# Minibinder edits against ribosomal RNA small subunit methyltransferase E

The target is ribosomal RNA small subunit methyltransferase E from Flammeovirga.

Target sequence: MRLFYHSNIDSNKQEVVLQPEDSKHIVRVLRMKQGNELQLMDGKGFRYTCNIKDANQKKCLVTIISVEELPQVAANVHLGIAPTKNMDRIEFFLEKAIEIGVASITFFYSTHSERKNLKLERLERIAVSAMKQSRKYWLPELSLAKNLDEVFLSPIKNKYIAYVPTAATENLFQKLTANEDTFVLVGPEGGFSEEEADKAKQKGFEWVSLGTERLRTETAGIVAVQMMNMSYLK

Starting binder: DQEEKEDLAVELVYEYLESLNSSGYSNEEFKKLVELAVKSLEDVKDTDLIEHLIKYYSKYDTIRNRIIVEALKKVLEKKQ

Here is the predicted structure of the unmutated complex.
């Protein structure tokens, strides 16, 4: 069954007029007709099964048949990450993080960040596409922090920063506990400065490793998201 | 009729592009396959649906969608 994103669905109304671009796609490309079924999702956990009432290529009208509330996958998984220089690597990271499961991603700039002009609106569109592709029903919260100090003030109690000053630094997975909100910070490819790591520690972040090998920022982000998801198995 | 045949051709290309988009091909292999797939649209006289597909794939600015958009734009250029 075909699935479309429609962010503003009033469940008290029985009918939805689809956006012009979706309407044209449904009617002309997919060649769907009156009586055909499709699904809408709002990114807020609801999936609507609908019937096409008027297959109009400019204003496709659908009737809501049923509504299903879907659970939020990885509701406790929160990541902060410095954006990479190459936008394609940021996009790859975002797609994979959403596929694995993430509740929020906070982008931030640090001393060693190469990119300082991130366009959040572009990433939000990519997140919608990734959510649809992986059949997730909760749109992850995306934000861009004004500065790293704002990130360090997170109210999440279980908070970690990927910073490895010595080989004795414990692995993130060993520190994680199941079913608790968790916030992990991943720095740029140049890493966090000593001053940044110390300040994070003063604000309650624990220093952790993501493994024994050096990882590119986007890889480190994916690994952190996966480790947080695996903690549900504990 | 001809309009129905052209609309069906666009639908079939779209479904194939979606299949490729979920594939494990390298970007270089993906580009080659996309370029071959959209060639069949060079014979489509009504370019409205091709222009729609360009807008559709441009909405989500991924590497793979950019490859698709570039290939579709080349189809339109040959019609000028």
């Amino acid at each position: 069954m075909r699935l479309f994103y429609h962010s503003n669905i009033d469940s008290n109304k029985q009918e939805v007029v689809l956006q012009p671009e979706d309407s044209k796609h449904i009617v002309r490309v997919l060649r769907m007709k009156q009586g055909n079924e499709l699904q809408l999702m709002d990114g807020k956990g609801f999936r609507y099964t609908c019937n096409i009432k008027d297959a109009n290529q400019k204003k496709c009208l659908v009737t809501i048949i049923s509504v299903e509330e879907l659970p939020q996958v990885a509701a406790n998984v929160h990541l902060g990450i410095a954006p990479t220089k190459n936008m394609d690597r940021i996009e790859f990271f975002l797609e994979k993080a959403i596929e694995i499961g993430v509740a929020s991603i906070t982008f931030f700039y640090s001393t060693h960040s190469e990119r300082k002009n991130l366009k959040l609106e572009r990433l939000e569109r990519i997140a919608v596409s990734a959510m649809k592709q992986s059949r997730k029903y909760w749109l992850p919260e995306l934000s861009l922090a004004k500065n790293l100090d704002e990130v360090f003030l997170s109210p999440i109690k279980n908070k970690y920063i990927a910073y490895v000053p010595t080989a004795a630094t414990e692995n993130l997975f060993q520190k994680l506990t199941a079913n608790e909100d968790t916030f992990v910070l991943v720095g740029p490819e140049g890493g966090f400065s000593e001053e940044e790591a110390d300040k994070a520690k003063q604000k309650g972040f624990e220093w952790v490793s993501l493994g024994t090998e050096r990882l590119r920022t986007e890889t480190a982000g994916i690994v952190a998201v996966q480790m947080m998801n695996m903690s549900y198995l504990k | 009729d001809q309009e129905e045949k052209e609309d069906l051709a666009v639908e079939l290309v779209y479904e194939y592009l979606e299949s490729l988009n979920s594939s494990g091909y390298s970007n270089e292999e993906f580009k080659k396959l996309v370029e071959l797939a959209v060639k069949s649209l060079e014979d489509v006289k009504d370019t409205d649906l091709i222009e729609h597909l360009i807008k559709y794939y441009s909405k989500y600015d991924t590497i793979r969608n950019r490859i698709i958009v570039e290939a579709l734009k080349k189809v339109l250029e040959k019609k000028q």

All structures and binding outcomes here are computed predictions, untested by experiment.

## L to N at position 53

Binder L53, in helix 3, rests against target V29. Changing it to N is expected to reduce affinity sharply, so the starting design remains the current lead. The variant cannot be placed reliably on the target. A polar amide probably suits this spot poorly, whether for covering V29 or for supporting the binder's fold.

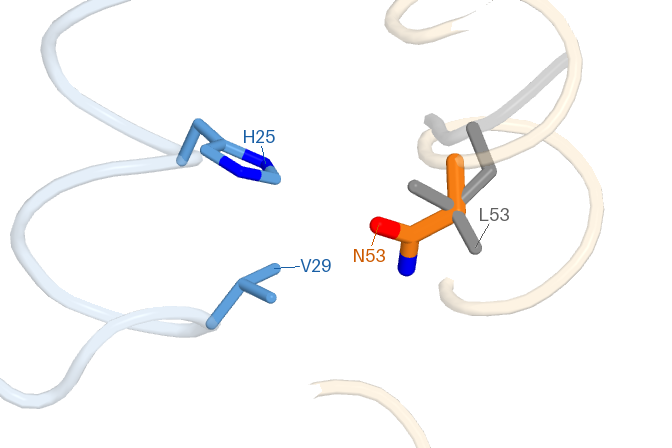
L to N at position 53 near target H25 and V29, with the old side chain gray, the new one orange and target residues blue. Here and below, any dashes link polar atoms that lie close in one sampled model; the text goes by what most predictions agree on, which may be fewer bonds.

## D to F at position 48 and H to F at position 52

In helix 3, binder D48 forms a salt bridge with target K24, while binder H52 lies against target E21, K24 and H25 and hydrogen bonds to H25. With F at both positions, affinity is expected to fall steeply, and the edits are dropped. No dependable bound structure emerges. F can supply neither polar interaction, a plausible cause, though the edits cannot be judged separately.

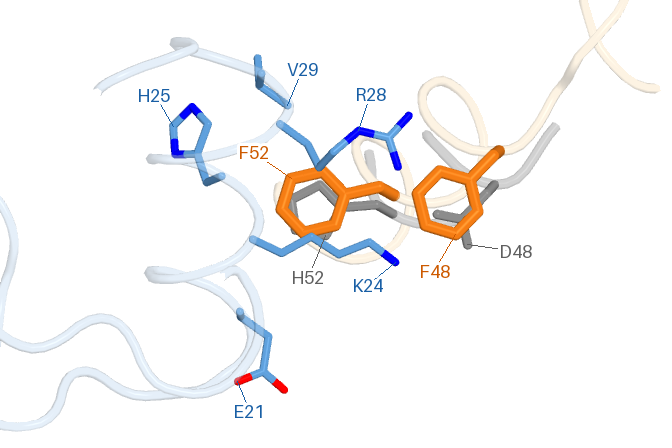
D to F at position 48 and H to F at position 52, with target E21, K24, H25, R28 and V29.

## E to A at position 4 and Y to D at position 56

Binder E4 pairs with target R31, and binder Y56 contacts target H25 and shares a backbone hydrogen bond with target E21. Replacing them with A and D is expected to reduce affinity greatly, leaving the current lead unchanged. The variant's binding position is uncertain. Losing a salt bridge, removing a ring and bringing an acid near E21 could each contribute.

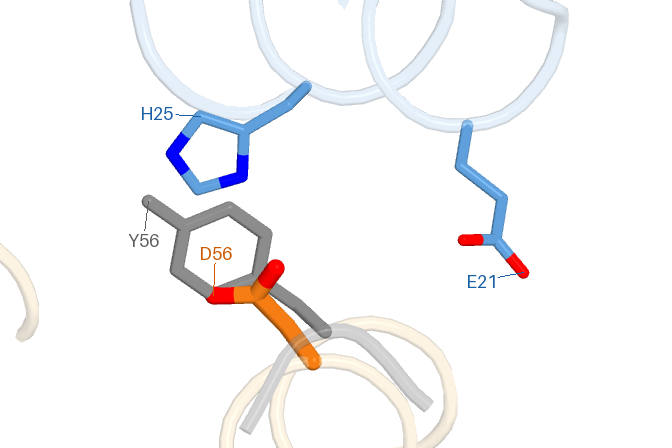
Y to D at position 56, with target E21 and H25.

## K to D at position 55 and Y to W at position 60

Binder K55 only grazes target E21, whereas binder Y60, in a loop, sits against target R125, V128 and S129. The variant with D55 and W60 is expected to reduce affinity and is not kept.

D55 makes no lasting contact, W60 shifts to target S129, A130 and Q133, and binder D46 gains a salt bridge with target R28. The larger ring may not fit the old site, though the charge reversal could also matter.

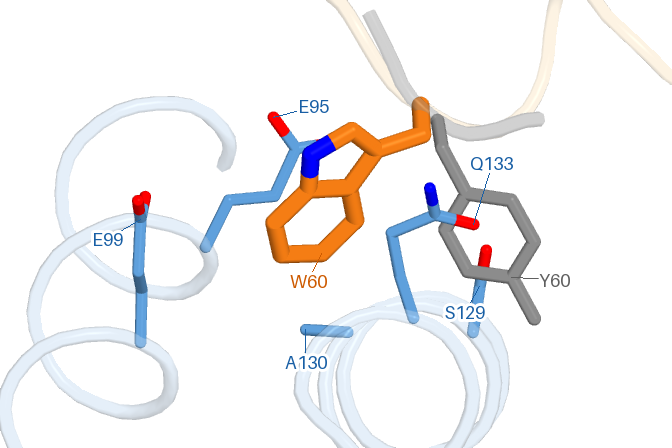
Y to W at position 60, with the old binder laid onto the new pose near target S129, A130 and Q133.

## K to R at position 59 and I to K at position 63

Binder K59, in helix 3, has only marginal contact with target E21, D22 and R125. Binder I63, in helix 4, leans on target D88. Changing them to R and K is expected to enhance affinity, and this variant becomes the current lead.

R59 lies along target E21 and forms a salt bridge with target D22. K63 adds a salt bridge with target D88 and a backbone hydrogen bond with target E91, while binder Y56 loses its backbone bond with E21. Both new residues pair a positive charge with a target acid, which likely explains their joint benefit.

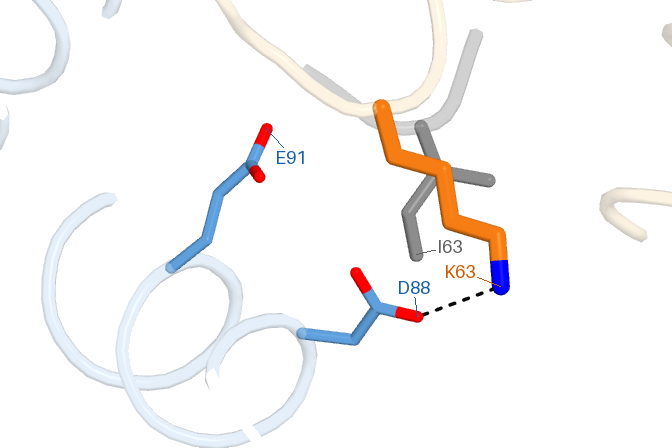
I to K at position 63, with target D88 and E91.

## E to K at position 11 and R to N at position 66

Binder E11 pairs with target R31. Binder R66 pairs with target D88 but also sits near the like charge of target R122. With K11 and N66, affinity is expected to rise, and both edits are carried forward.

K11 contacts target V29 and L30, and N66 has no stable partner on the target. Salt bridges appear between binder D7 and target R31, and between binder D61 and target R125. These new contacts and reduced repulsion from R122 may outweigh the lost pairings, but neither edit is tested alone.

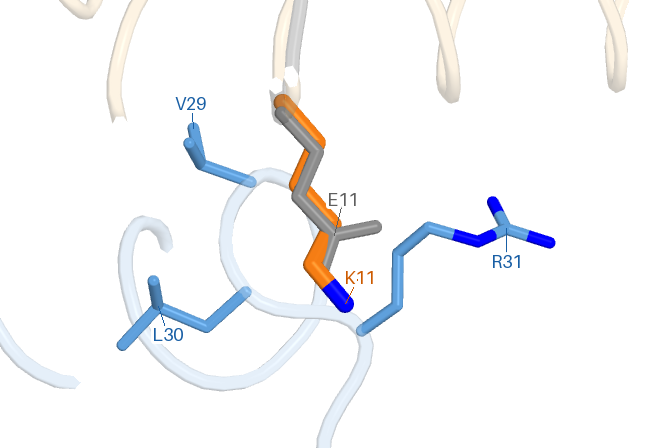
E to K at position 11, with target V29, L30 and R31.

## D to W at position 7

Binder D7, in helix 1, forms salt bridges with target R28 and R31. Replacing it with W is expected to enhance affinity, making this variant the current lead.

W7 lies against R31 and hydrogen bonds to the backbone of target R28 and V29, while binder K11 loses contact with target V29 and L30. The indole offers both a broad face and a hydrogen bond donor, which may be worth more here than charge pairing.

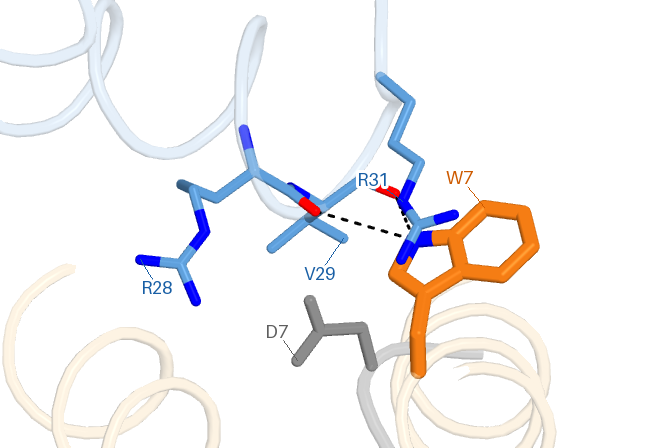
D to W at position 7, with target R28, V29 and R31.

## Y to H at position 56 and D to K at position 61

Binder Y56 rests on target E21 and H25, and the binder's loop residue D61 forms salt bridges with target R122 and R125. A large reduction in affinity is expected from H56 and K61, so neither is kept.

H56 retains only the H25 contact, and K61 merely brushes target E91 and R122. A positive charge facing the arginines is a likely cause, and the smaller ring may add to the loss.

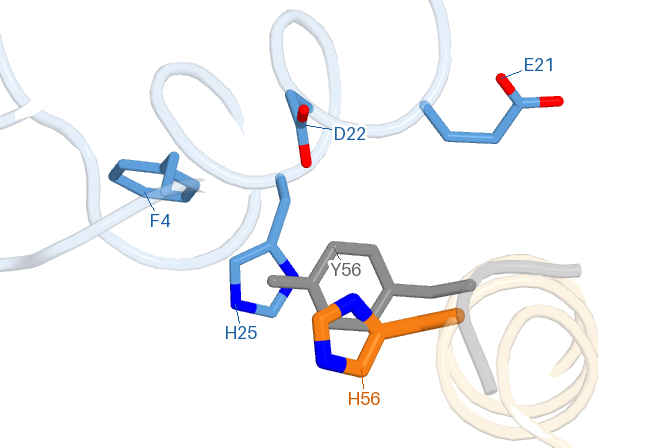
Y to H at position 56, with target F4, E21, D22 and H25.

## E to F at position 4 and L to Y at position 53

Binder E4 pairs with target R31, while binder L53 now only skims target H25. Introducing F4 and Y53 is expected to reduce affinity severely, and the current lead stands. No trustworthy complex is predicted. F cannot keep the salt bridge, and Y may be too bulky for the space L occupies.

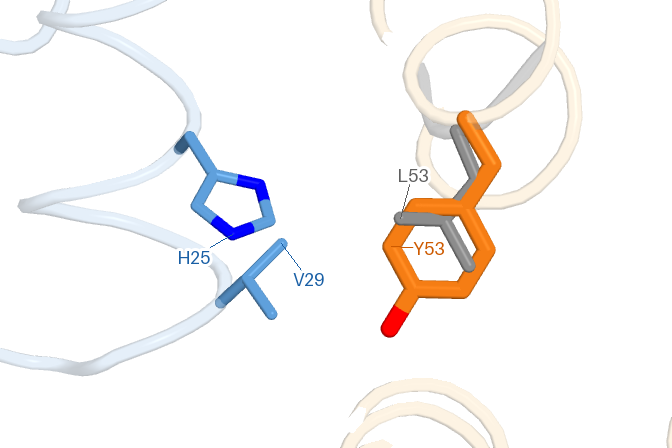
L to Y at position 53, with target H25 and V29.

## E to Q at position 15

Binder E15, in helix 1, forms a salt bridge with target R2. The change to Q is expected to reduce affinity and is set aside. Q15 hardly reaches R2, and binder Y14 loses contact with target L30. Since Q is close to E in size, the negative charge is probably what counts.

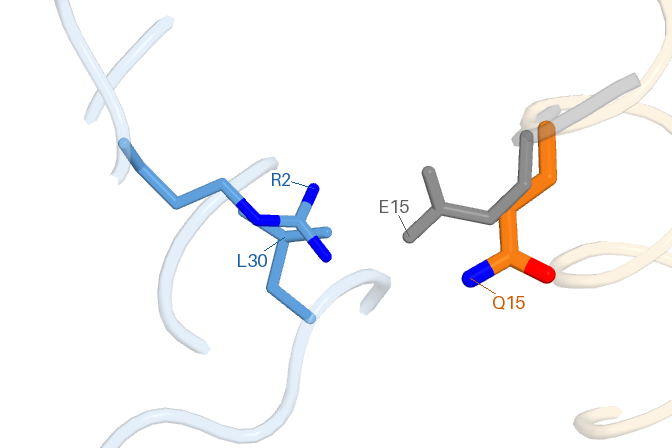
E to Q at position 15, with target R2 and L30.

## R to E at position 59 and Y to D at position 60

Binder R59 contacts target E21 and pairs with target D22, although it is near the positive target K132. Binder Y60 covers target R125, V128 and S129. Making them E and D is expected to lower affinity drastically, and the current lead is retained. The variant has no well-defined binding mode. E59 would plausibly repel E21 and D22, while D60 gives up the aromatic surface.

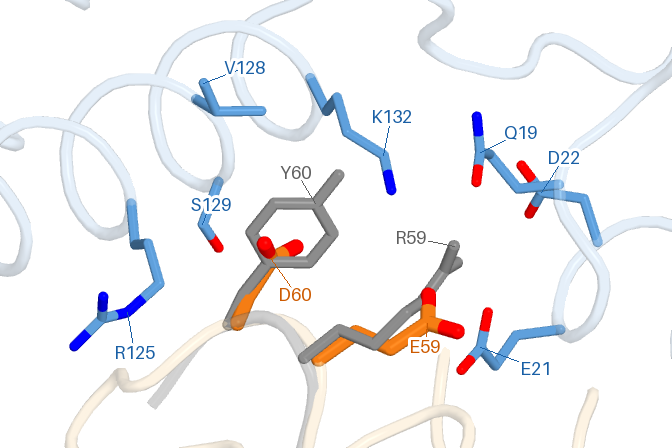
R to E at position 59 and Y to D at position 60, laid onto the earlier design's pose near target E21, D22, R125, V128 and S129.

## Y to V at position 14 and Y to H at position 56

Binder Y14 hydrogen bonds to target H25 and nestles against target H25, V29 and L30. Binder Y56 contacts target E21 and H25. Affinity is expected to drop heavily with V14 and H56, and both are discarded.

V14 reaches only V29, and H56 only H25. Binder W7 loses its bond to the target R28 backbone, though binder D46 now pairs with R28 and binder H52 bonds to the H25 backbone. The smaller side chains probably leave this target helix poorly covered.

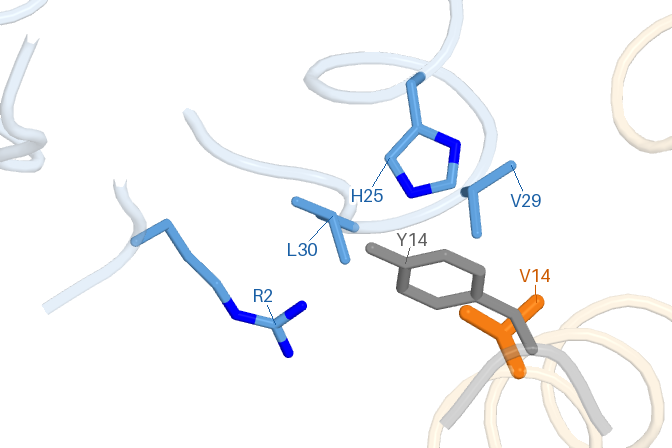
Y to V at position 14, with target R2, H25, V29 and L30.

## N to E at position 21 and R to A at position 59

Binder N21 shares a backbone hydrogen bond with target Q133, and binder R59 engages target E21 and D22. Changing them to E and A is expected to reduce affinity, so the current lead stays.

The new E scarcely meets Q133, and A59 only grazes target R125. Binder K55 gains a salt bridge with target E21, but binder D61 loses its bridge with R125. Weaker contact at both edited sites may account for the result.

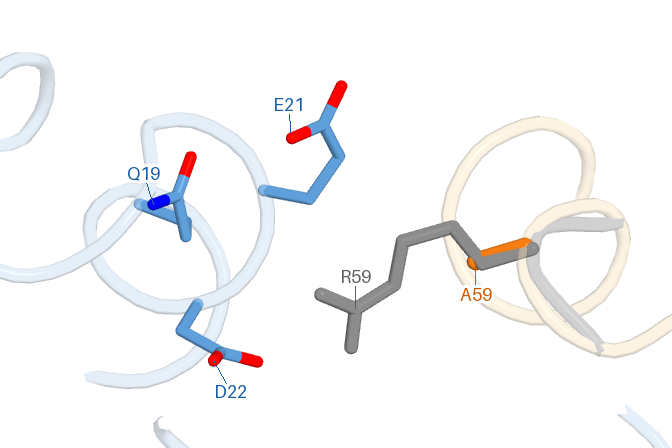
R to A at position 59, with target Q19, E21 and D22.

## R to V at position 59 and K to Q at position 63

Binder R59 and K63 form salt bridges with target D22 and D88, respectively. With V59 and Q63, affinity is expected to stay about level, and the current lead is not replaced.

V59 still contacts target E21. Q63 hydrogen bonds to D88 and keeps the backbone bond with target E91. The salt bridges thus seem dispensable in this combination, perhaps because contact is preserved and repulsion from target K132 is gone.

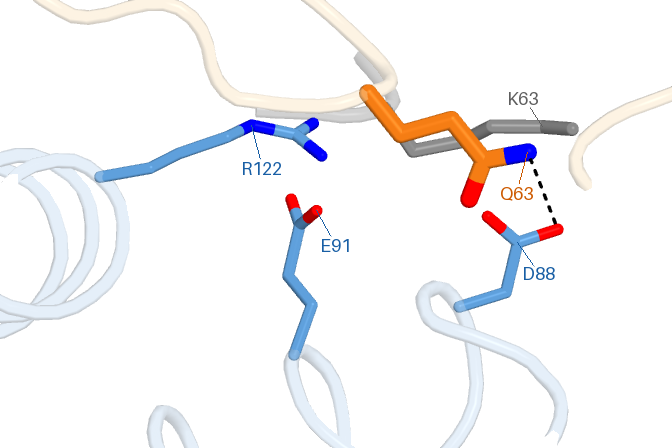
K to Q at position 63, with target D88, E91 and R122.

## Y to Q at position 60

Binder Y60 spans target R125, V128 and S129. Q in its place is expected to reduce affinity and is not adopted. Q60 keeps only S129, and binder D61 loses its salt bridge with R125, although binder T62 gains contact with target E91. The ring likely both covers this helix and steadies the binder's loop.

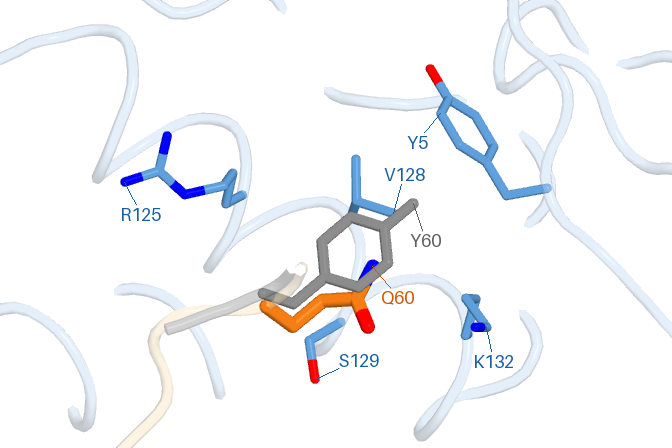
Y to Q at position 60, with target Y5, R125, V128, S129 and K132.

## K to R at position 55 and R to Y at position 59

Binder K55 lightly touches target E21, while binder R59 contacts that residue and pairs with target D22. Lower affinity is expected from R55 and Y59, so the current lead holds.

R55 forms a salt bridge with E21 but approaches the positive target K24, and binder H52 gains a hydrogen bond to E21. Y59 settles on target R125. Binder Y56 loses contact with E21, and binder Y60 and D61 lose their interactions with R125, suggesting that the new residues displace useful neighbors.

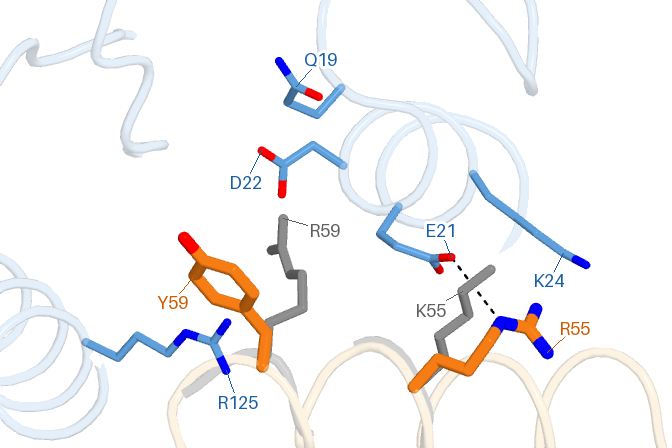
K to R at position 55 and R to Y at position 59, with target E21, D22, K24 and R125.

## L to M at position 53 and R to M at position 59

Binder L53 just reaches target H25, and binder R59 engages target E21 and D22. M at both positions is expected to reduce affinity, and the edits are dropped. M53 makes only faint contact with target H25 and V29, while M59 keeps E21 without pairing to D22. The V59 variant tolerates that same loss, so the contacts do not fully explain this result.

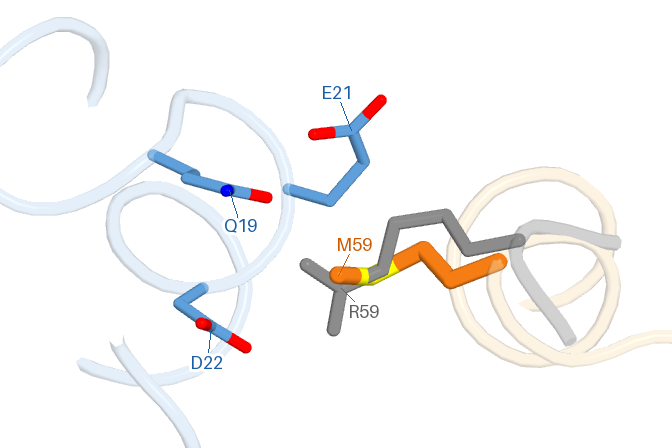
R to M at position 59, with target Q19, E21 and D22.

## The resulting design and what the target favors

The best design overall carries D to W at position 7, E to K at position 11, K to R at position 59, I to K at position 63 and R to N at position 66. Its interface is predicted with confidence, and together the edits are expected to enhance affinity greatly over the start.

Final binder: DQEEKEWLAVKLVYEYLESLNSSGYSNEEFKKLVELAVKSLEDVKDTDLIEHLIKYYSRYDTKRNNIIVEALKKVLEKKQ

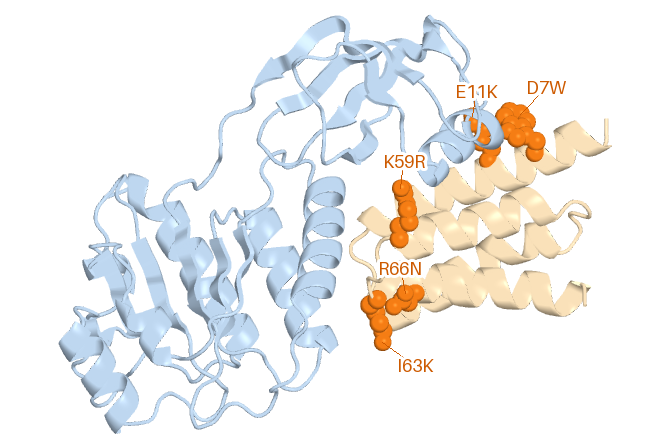
The whole final complex, with the target pale blue, the binder pale orange and side chains that differ from the start as orange spheres.

The predictions favor aromatic cover along target E21 to R31, supplied by binder W7, Y14, H52 and Y56, and a Y at binder position 60 against target R125, V128 and S129. Of these, only W7 and Y60 are supported by single edits.

They also favor acids opposite several of the target's basic residues. Binder E15 with target R2 is the clearest case, and paired edits suggest the same for binder D61 with target R122 and R125, binder E4 with target R31, and binder D48 with target K24 and R28. Facing target D22 and D88, binder positions 59 and 63 suit R and K, though V and Q together do about as well.

Binder position 53 is best left as L despite its slight contact. The predictions disfavor shrinking the interface tyrosines or neutralizing E15 and, on evidence from paired edits, enlarging Y60 or reversing the charge at position 59 or 61.